The surface that this nanobody covered on its target, a LAGLIDADG homing endonuclease domain-containing protein from a Candidatus Lokiarchaeota archaeon, was built mostly of beta strands. Leucine and isoleucine side chains lay there among lysines, aspartates and asparagines. Nothing was measured at the bench: all structures and effects on binding are computer predictions.

Target sequence: MPKAISVKSGSKLGKFYKARGSIFDMEVVLKQFYAGLKGKPTIKKLDDNTYDVSVKYSKKFCPIGGIHNPSRGSVFQENICIPYMRRFLSEIFPHLTTESDFLNCIPLNNQRTCNYILKVKEIKK

Starting nanobody: QVQLQESGGGLVQAGGSLRLSCAVSGISITNFNIYWYRQAPGKQRELVAIISMLDNRVYADSAKGRFTISRDNTKNTVYLQMDNLKPEDTAVYYCNASNLTETYWGQGTQVTVSS

Residues are numbered sequentially along each chain, with no antibody numbering scheme. CDR1, CDR2 and CDR3 are the binder's variable loops.

The first step changed leucine 100 to glutamine and threonine 103 to aspartate in CDR3, and the outcome was a predicted gain in binding. Leu100 had only brushed target Ser54 and Lys56, whereas Gln100 rested against that serine and hydrogen-bonded to it. Binder Asp103 turned a glancing contact with target Lys44 into a salt bridge, and binder Ser98 gained a hydrogen bond to the same lysine. Either mutation could have helped, and both were carried forward in the current lead.

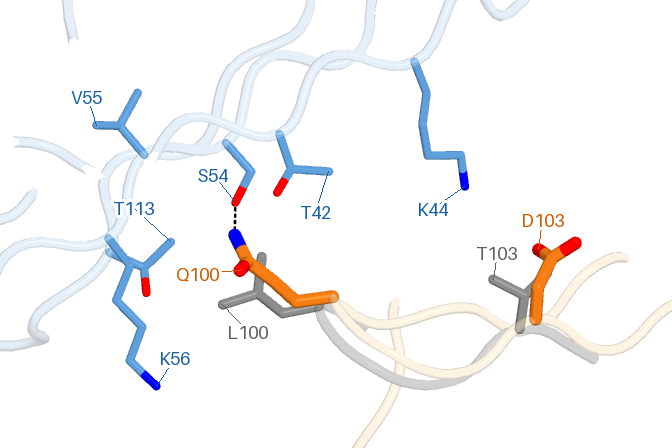
Leucine 100 to glutamine and threonine 103 to aspartate near target Lys44, Ser54 and Lys56, with old side chains gray, new ones orange and target residues blue. The close-ups each come from a single predicted structure, whose polar contacts are dashed; only those that persist from model to model count as bonds in the text.

When edited from aspartate 55 to glycine and glutamine 100 to leucine, the binder was predicted to bind about as strongly as the current lead. Position 55 in CDR2 made no lasting contact either way, and Leu100 merely grazed target Thr42 and Ser54. The hydrogen bond to that serine therefore seemed dispensable, unless the glycine offset its loss. Neither mutation was kept.

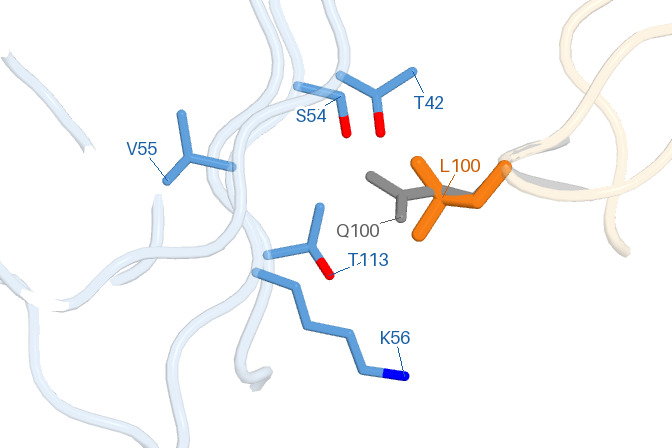
Glutamine 100 to leucine beside target Thr42, Ser54 and Lys56.

Introducing serine 52 to proline and serine 98 to glycine lowered predicted binding sharply. Pro52 in CDR2 still lay against target Leu103, but binder Asn56 lost its hydrogen bond to that residue's backbone. Gly98 had no hydroxyl to offer target Lys44. Proline may have distorted CDR2, although the missing CDR3 bond could also have mattered.

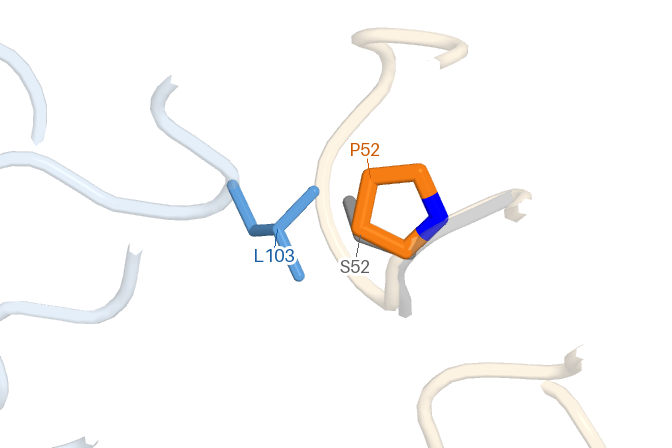
Serine 52 to proline next to target Leu103.

A variant with asparagine 56 to threonine and serine 98 to lysine was set against the current lead, and its computed binding was far inferior. Thr56 bonded to the target backbone at Phe102 instead of Leu103. Lys98 lost the bond to target Lys44, whose like charge may have repelled it. Binder Gln100 gained a hydrogen bond to target Thr113, but binder Tyr35 and Tyr37 came off target Leu46, and binder Leu47 lost its backbone bond to target Asp47.

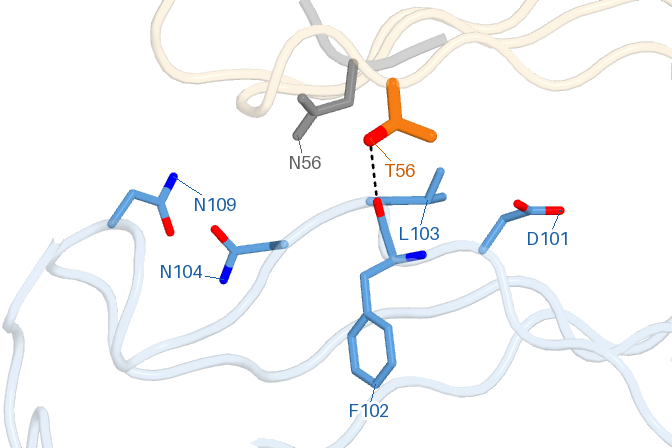
Asparagine 56 to threonine alongside target Phe102, Leu103 and Asn104.

Next under evaluation were valine 58 to lysine and serine 98 to tyrosine, which gave a binder predicted to be about as tight as the current lead. Lys58 stayed against target Asp101 and exchanged target Ile117 for Leu103. Tyr98 leaned on target Lys44 and Asp52, while binder Asn96 took over hydrogen bonding to that lysine. Binder Gln100 traded its bond to target Ser54 for contact with Thr42. These exchanges apparently balanced out, and the lead stayed as it was.

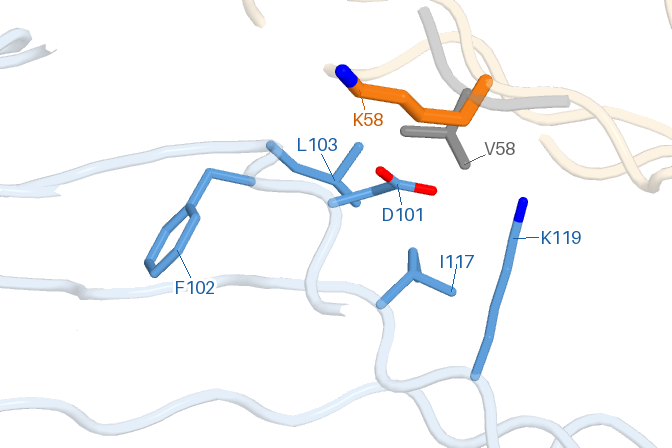
Valine 58 to lysine among target Asp101, Leu103 and Ile117.

With serine 98 to aspartate and glutamine 100 to aspartate, modelled engagement of the target waned. Asp98 formed a salt bridge with target Lys44, and Asp100 still hydrogen-bonded to target Ser54, though without the glutamine's snug fit. The contacts alone hardly explained the loss. Crowding two more negative charges into the loop that held binder Asp103 may have cost more than the bridge returned.

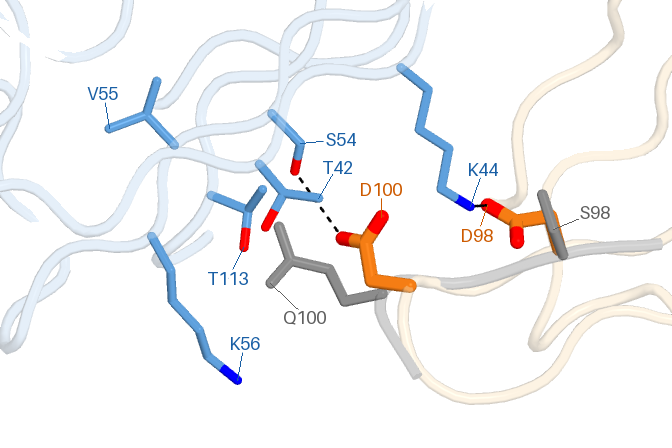
Serine 98 to aspartate and glutamine 100 to aspartate near target Lys44 and Ser54.

The outcome of serine 52 to valine with glutamine 100 to tryptophan was a large predicted loss of binding. The variant could not be placed reliably on the target, so its contacts were unknown. A branched valine might have fitted poorly against target Leu103, or the bulky tryptophan against target Ser54.

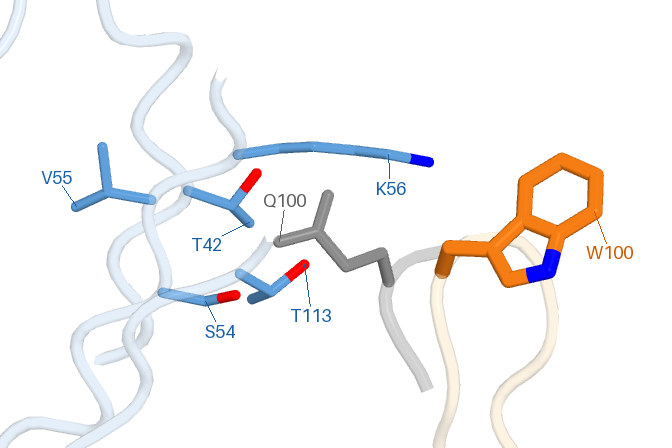
Glutamine 100 to tryptophan, laid onto the earlier design's pose, near target Thr42, Ser54 and Lys56.

Edited from isoleucine 50 to leucine and serine 52 to tyrosine, the binder was expected to bind far less strongly. No trustworthy arrangement of the complex emerged. In the current lead, both original CDR2 residues touched target Leu103, and Ile50 also reached target Ile117. Altered branching or an added ring could have spoiled the fit to this hydrophobic patch.

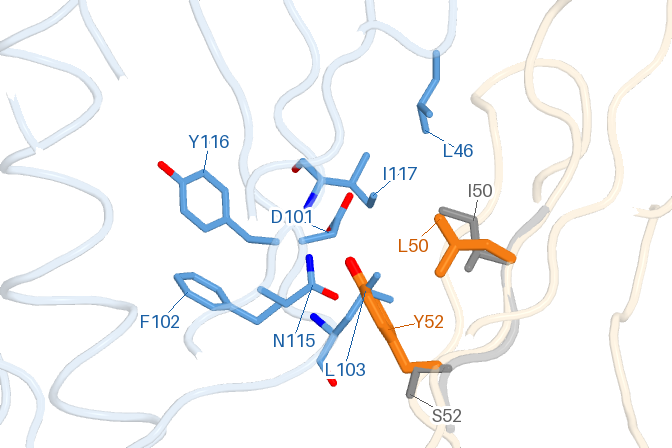
Isoleucine 50 to leucine and serine 52 to tyrosine, overlaid on the earlier pose, with target Leu103 and Ile117.

Introducing serine 98 to glutamine and glutamine 100 to histidine lowered computed binding. Gln98 preserved the hydrogen bond to target Lys44, while His100 left target Ser54 for Thr113. Binder Asn33 and Leu54 picked up contact with target Leu103, but binder Asn56 switched its bond to the target's Phe102 backbone. Binder Tyr35 also left target Leu46, and the backbone bond from binder Leu47 to target Asp47 disappeared. The CDR3 changes seemed to have unsettled contacts across the interface.

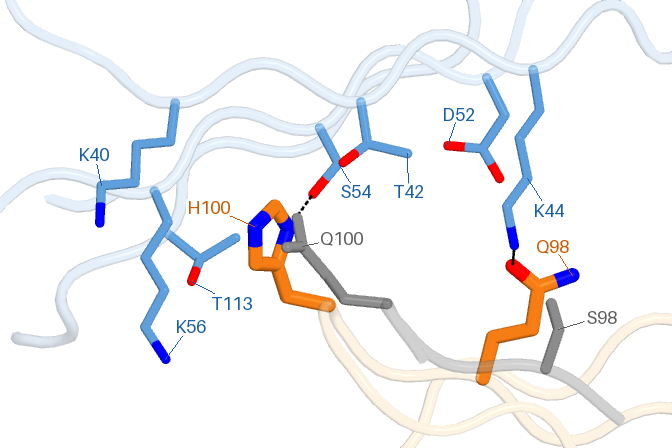
Serine 98 to glutamine and glutamine 100 to histidine beside target Lys44, Ser54 and Thr113.

Compared with the current lead, a variant carrying tyrosine 35 to phenylalanine and serine 52 to asparagine was inferior in predicted binding. Phe35 in CDR1 still met target Leu46 but lacked the hydroxyl that had bonded to target Asp52. Binder Asn52 touched target Leu103 and bonded to its backbone, and the framework gained salt bridges to target Lys119 and Asp101. However, binder Asn33 lost its bond to target Asn115, and binder Leu54 parted from target Asn104 and Asn109. The losses apparently outweighed the gains.

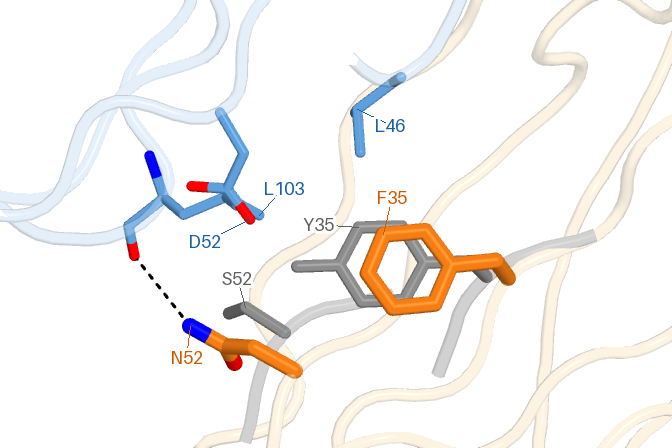
Tyrosine 35 to phenylalanine and serine 52 to asparagine with target Leu46, Asp52 and Leu103.

The next step evaluated serine 52 to phenylalanine with aspartate 103 to glutamate, and the result was modelled as a much looser binder. Its position on the target was too uncertain to show contacts. Glutamate retained the charge that had paired with target Lys44, so a ring crowding target Leu103 was the likelier cause, though the two were not tested separately.

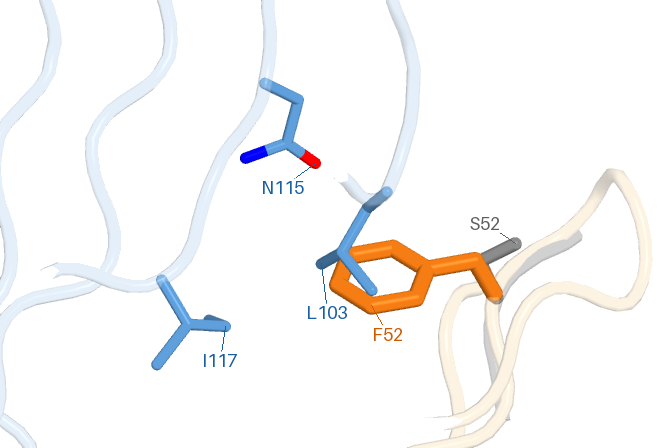
Serine 52 to phenylalanine, superimposed on the earlier pose, near target Leu103, Asn115 and Ile117.

After serine 52 to methionine and valine 58 to lysine, predicted engagement fell steeply, again with no dependable placement. The original residues had lain against target Leu103, Asp101 and Ile117. Because binder Lys58 had been tolerated alongside Tyr98, suspicion fell on the methionine, which may have been too long for the serine's space.

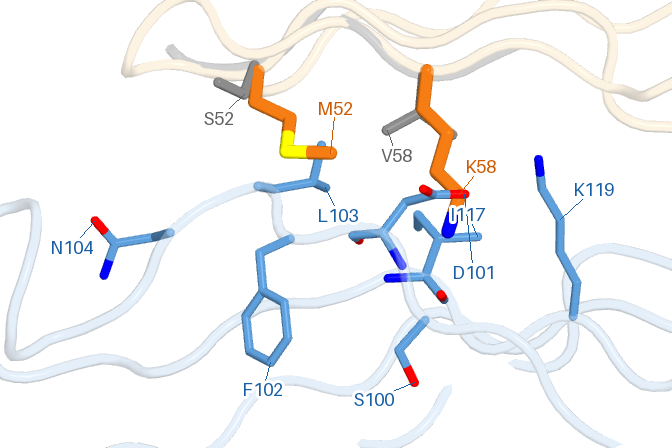
Serine 52 to methionine and valine 58 to lysine, laid onto the earlier pose, beside target Asp101, Leu103 and Ile117.

The outcome of asparagine 56 to aspartate and tyrosine 59 to aspartate was a large loss of computed binding. In the current lead, Asn56 bonded to the backbone of target Leu103, and Tyr59 made a backbone hydrogen bond with target Lys119. The variant yielded no reliable complex. Unlike asparagine, a charged aspartate side chain cannot donate a hydrogen bond, and the new charges may also have been unwelcome near target Asp101.

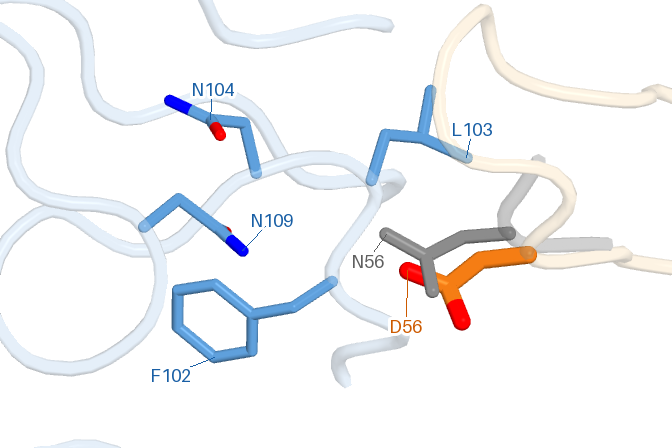
Asparagine 56 to aspartate near target Phe102, Leu103 and Asn104.

Once edited from leucine 54 to glutamine and glutamine 100 to leucine, the binder was predicted to bind more strongly. Gln54 sat where leucine had, against target Asn104 on a strand and Asn109 in a helix, while Leu100 only skimmed target Thr42, Ser54 and Lys56. No new bond explained the gain, but an amide plausibly suited two asparagines better than a hydrocarbon did. The earlier neutral step containing Leu100 pointed toward Gln54 without isolating it. Both mutations were carried forward into the current lead.

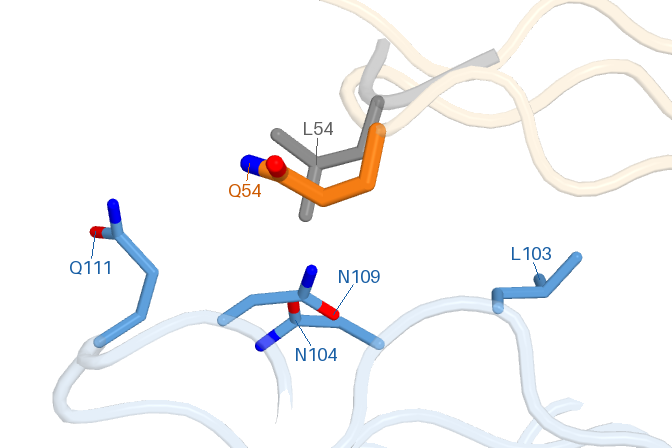
Leucine 54 to glutamine beside target Asn104 and Asn109.

Introducing asparagine 33 to phenylalanine and glutamine 54 to asparagine into this new lead greatly lowered predicted binding and left the binder's placement uncertain. Phenylalanine could not have kept the side-chain hydrogen bond from CDR1 to target Asn115, and the shorter Asn54 may have fallen short of target Asn104 and Asn109.

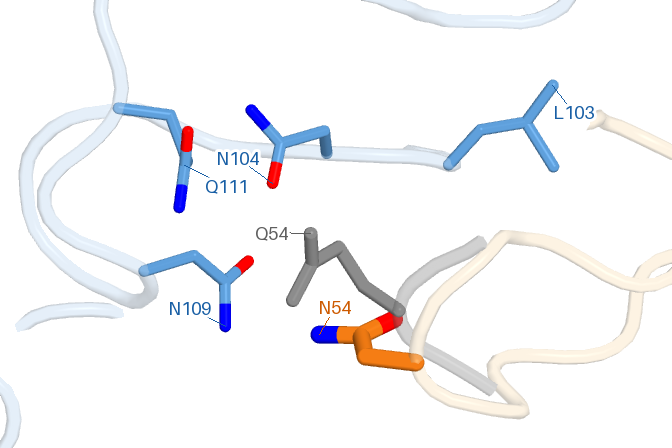
Glutamine 54 to asparagine, overlaid on the earlier pose, with target Asn104 and Asn109.

Set against the current lead, the variant with tyrosine 35 to histidine and valine 58 to threonine showed inferior modelled binding. His35 touched target Leu46 but made no bond to target Asp52. Thr58 added a hydrogen bond to target Asp101 and stayed on Ile117, yet lost the contact that valine made with target Leu103 in this lead. Binder Leu47 also drew away from target Leu46, and binder Gln54 from target Asn109. The added bond seemed poor compensation.

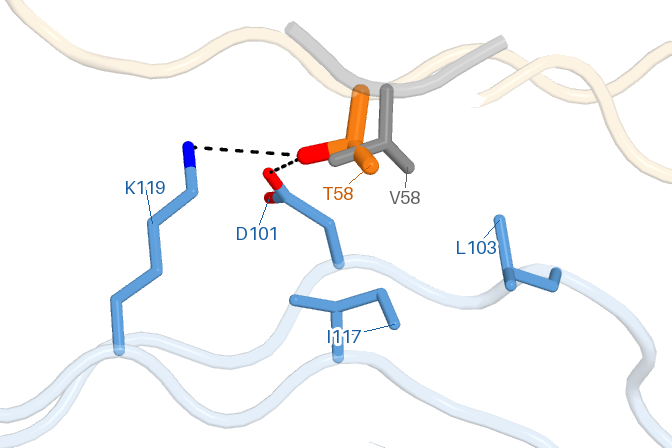
Valine 58 to threonine among target Asp101, Leu103 and Ile117.

Tyrosine 35 to lysine and asparagine 99 to glutamate were evaluated together and gave a binder predicted to be far looser. Lys35 lay along target Leu46 and formed a salt bridge with target Asp52. Asn99 had grazed target Lys44, whereas Glu99 found no stable partner. That target lysine lost its bond to binder Ser98 and gained a backbone bond with binder Leu100. The contacts did not explain so large a drop, though a flexible chain may have been a poor substitute for a rigid ring.

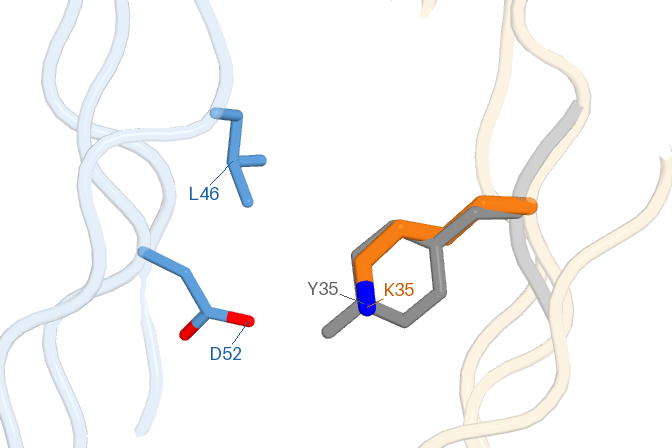
Tyrosine 35 to lysine next to target Leu46 and Asp52.

With serine 52 to tryptophan and leucine 100 to glutamate, computed engagement weakened severely, and the binder shifted on the target. Trp52 lost the serine's bond to the target Leu103 backbone, bonded to target Asp52 and touched target Leu103 and Asn115. Glu100 reached target Lys40 and made a backbone bond with Thr42. Binder Ile50 left target Leu103, binder Asn33 swapped target Asn115 for Ser54, and binder Leu47 lost its bond to target Asp47. The large ring may have pushed the binder out of register.

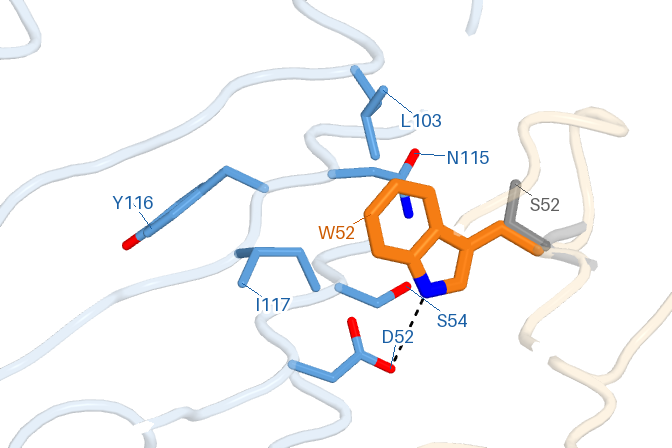
Serine 52 to tryptophan, with the old binder laid onto the new pose, near target Asp52, Leu103 and Asn115.

The best design overall was the lead from the fourteenth step. Position 100 had returned to leucine, so it differed from the start only by leucine 54 to glutamine and threonine 103 to aspartate. Its predicted binding was far better than the starting nanobody's, and its interface was modelled with moderate confidence.

Final nanobody: QVQLQESGGGLVQAGGSLRLSCAVSGISITNFNIYWYRQAPGKQRELVAIISMQDNRVYADSAKGRFTISRDNTKNTVYLQMDNLKPEDTAVYYCNASNLTEDYWGQGTQVTVSS

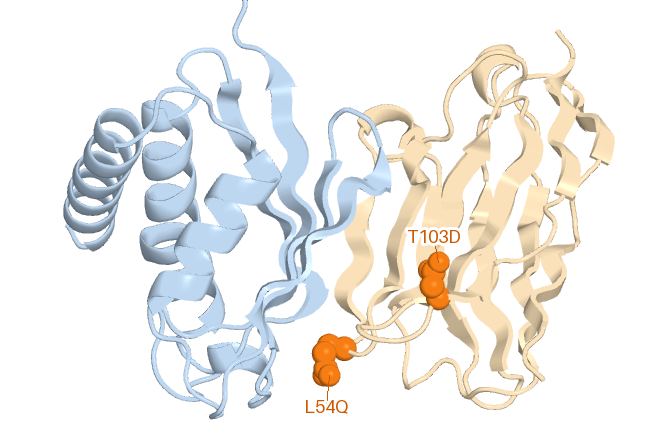
The whole final complex, with the target pale blue, the binder pale orange and the side chains that differ from the start as orange spheres.

The predictions favored a binder that covered the target's exposed hydrophobic residues and paired with the polar groups around them. Target Leu46 was covered by binder Tyr35, Tyr37 and Leu47, with Tyr35 also offering a hydroxyl to target Asp52. The patch formed by target Leu103 and Ile117 was met by the aliphatic binder residues Ile50 and Val58, while the binder's small, polar Ser52 and Asn56 bonded to the strand's backbone. Around this core, the predictions favored binder amides at 33 and 54, facing target asparagines, and an aspartate at 103 that joined Ser98 in holding target Lys44. Binder Tyr59 and Asp61 engaged target Lys119 and Lys121, and binder position 100 accepted leucine or glutamine.

Because mutations came in pairs, the warnings are inferences. The predictions argued most consistently against replacing binder Ser52 with proline or any larger residue, and also against giving up Tyr35 or Asn56 or adding further acids to CDR3. A new salt bridge or hydrogen bond did not improve predicted binding when established contacts were lost along with it.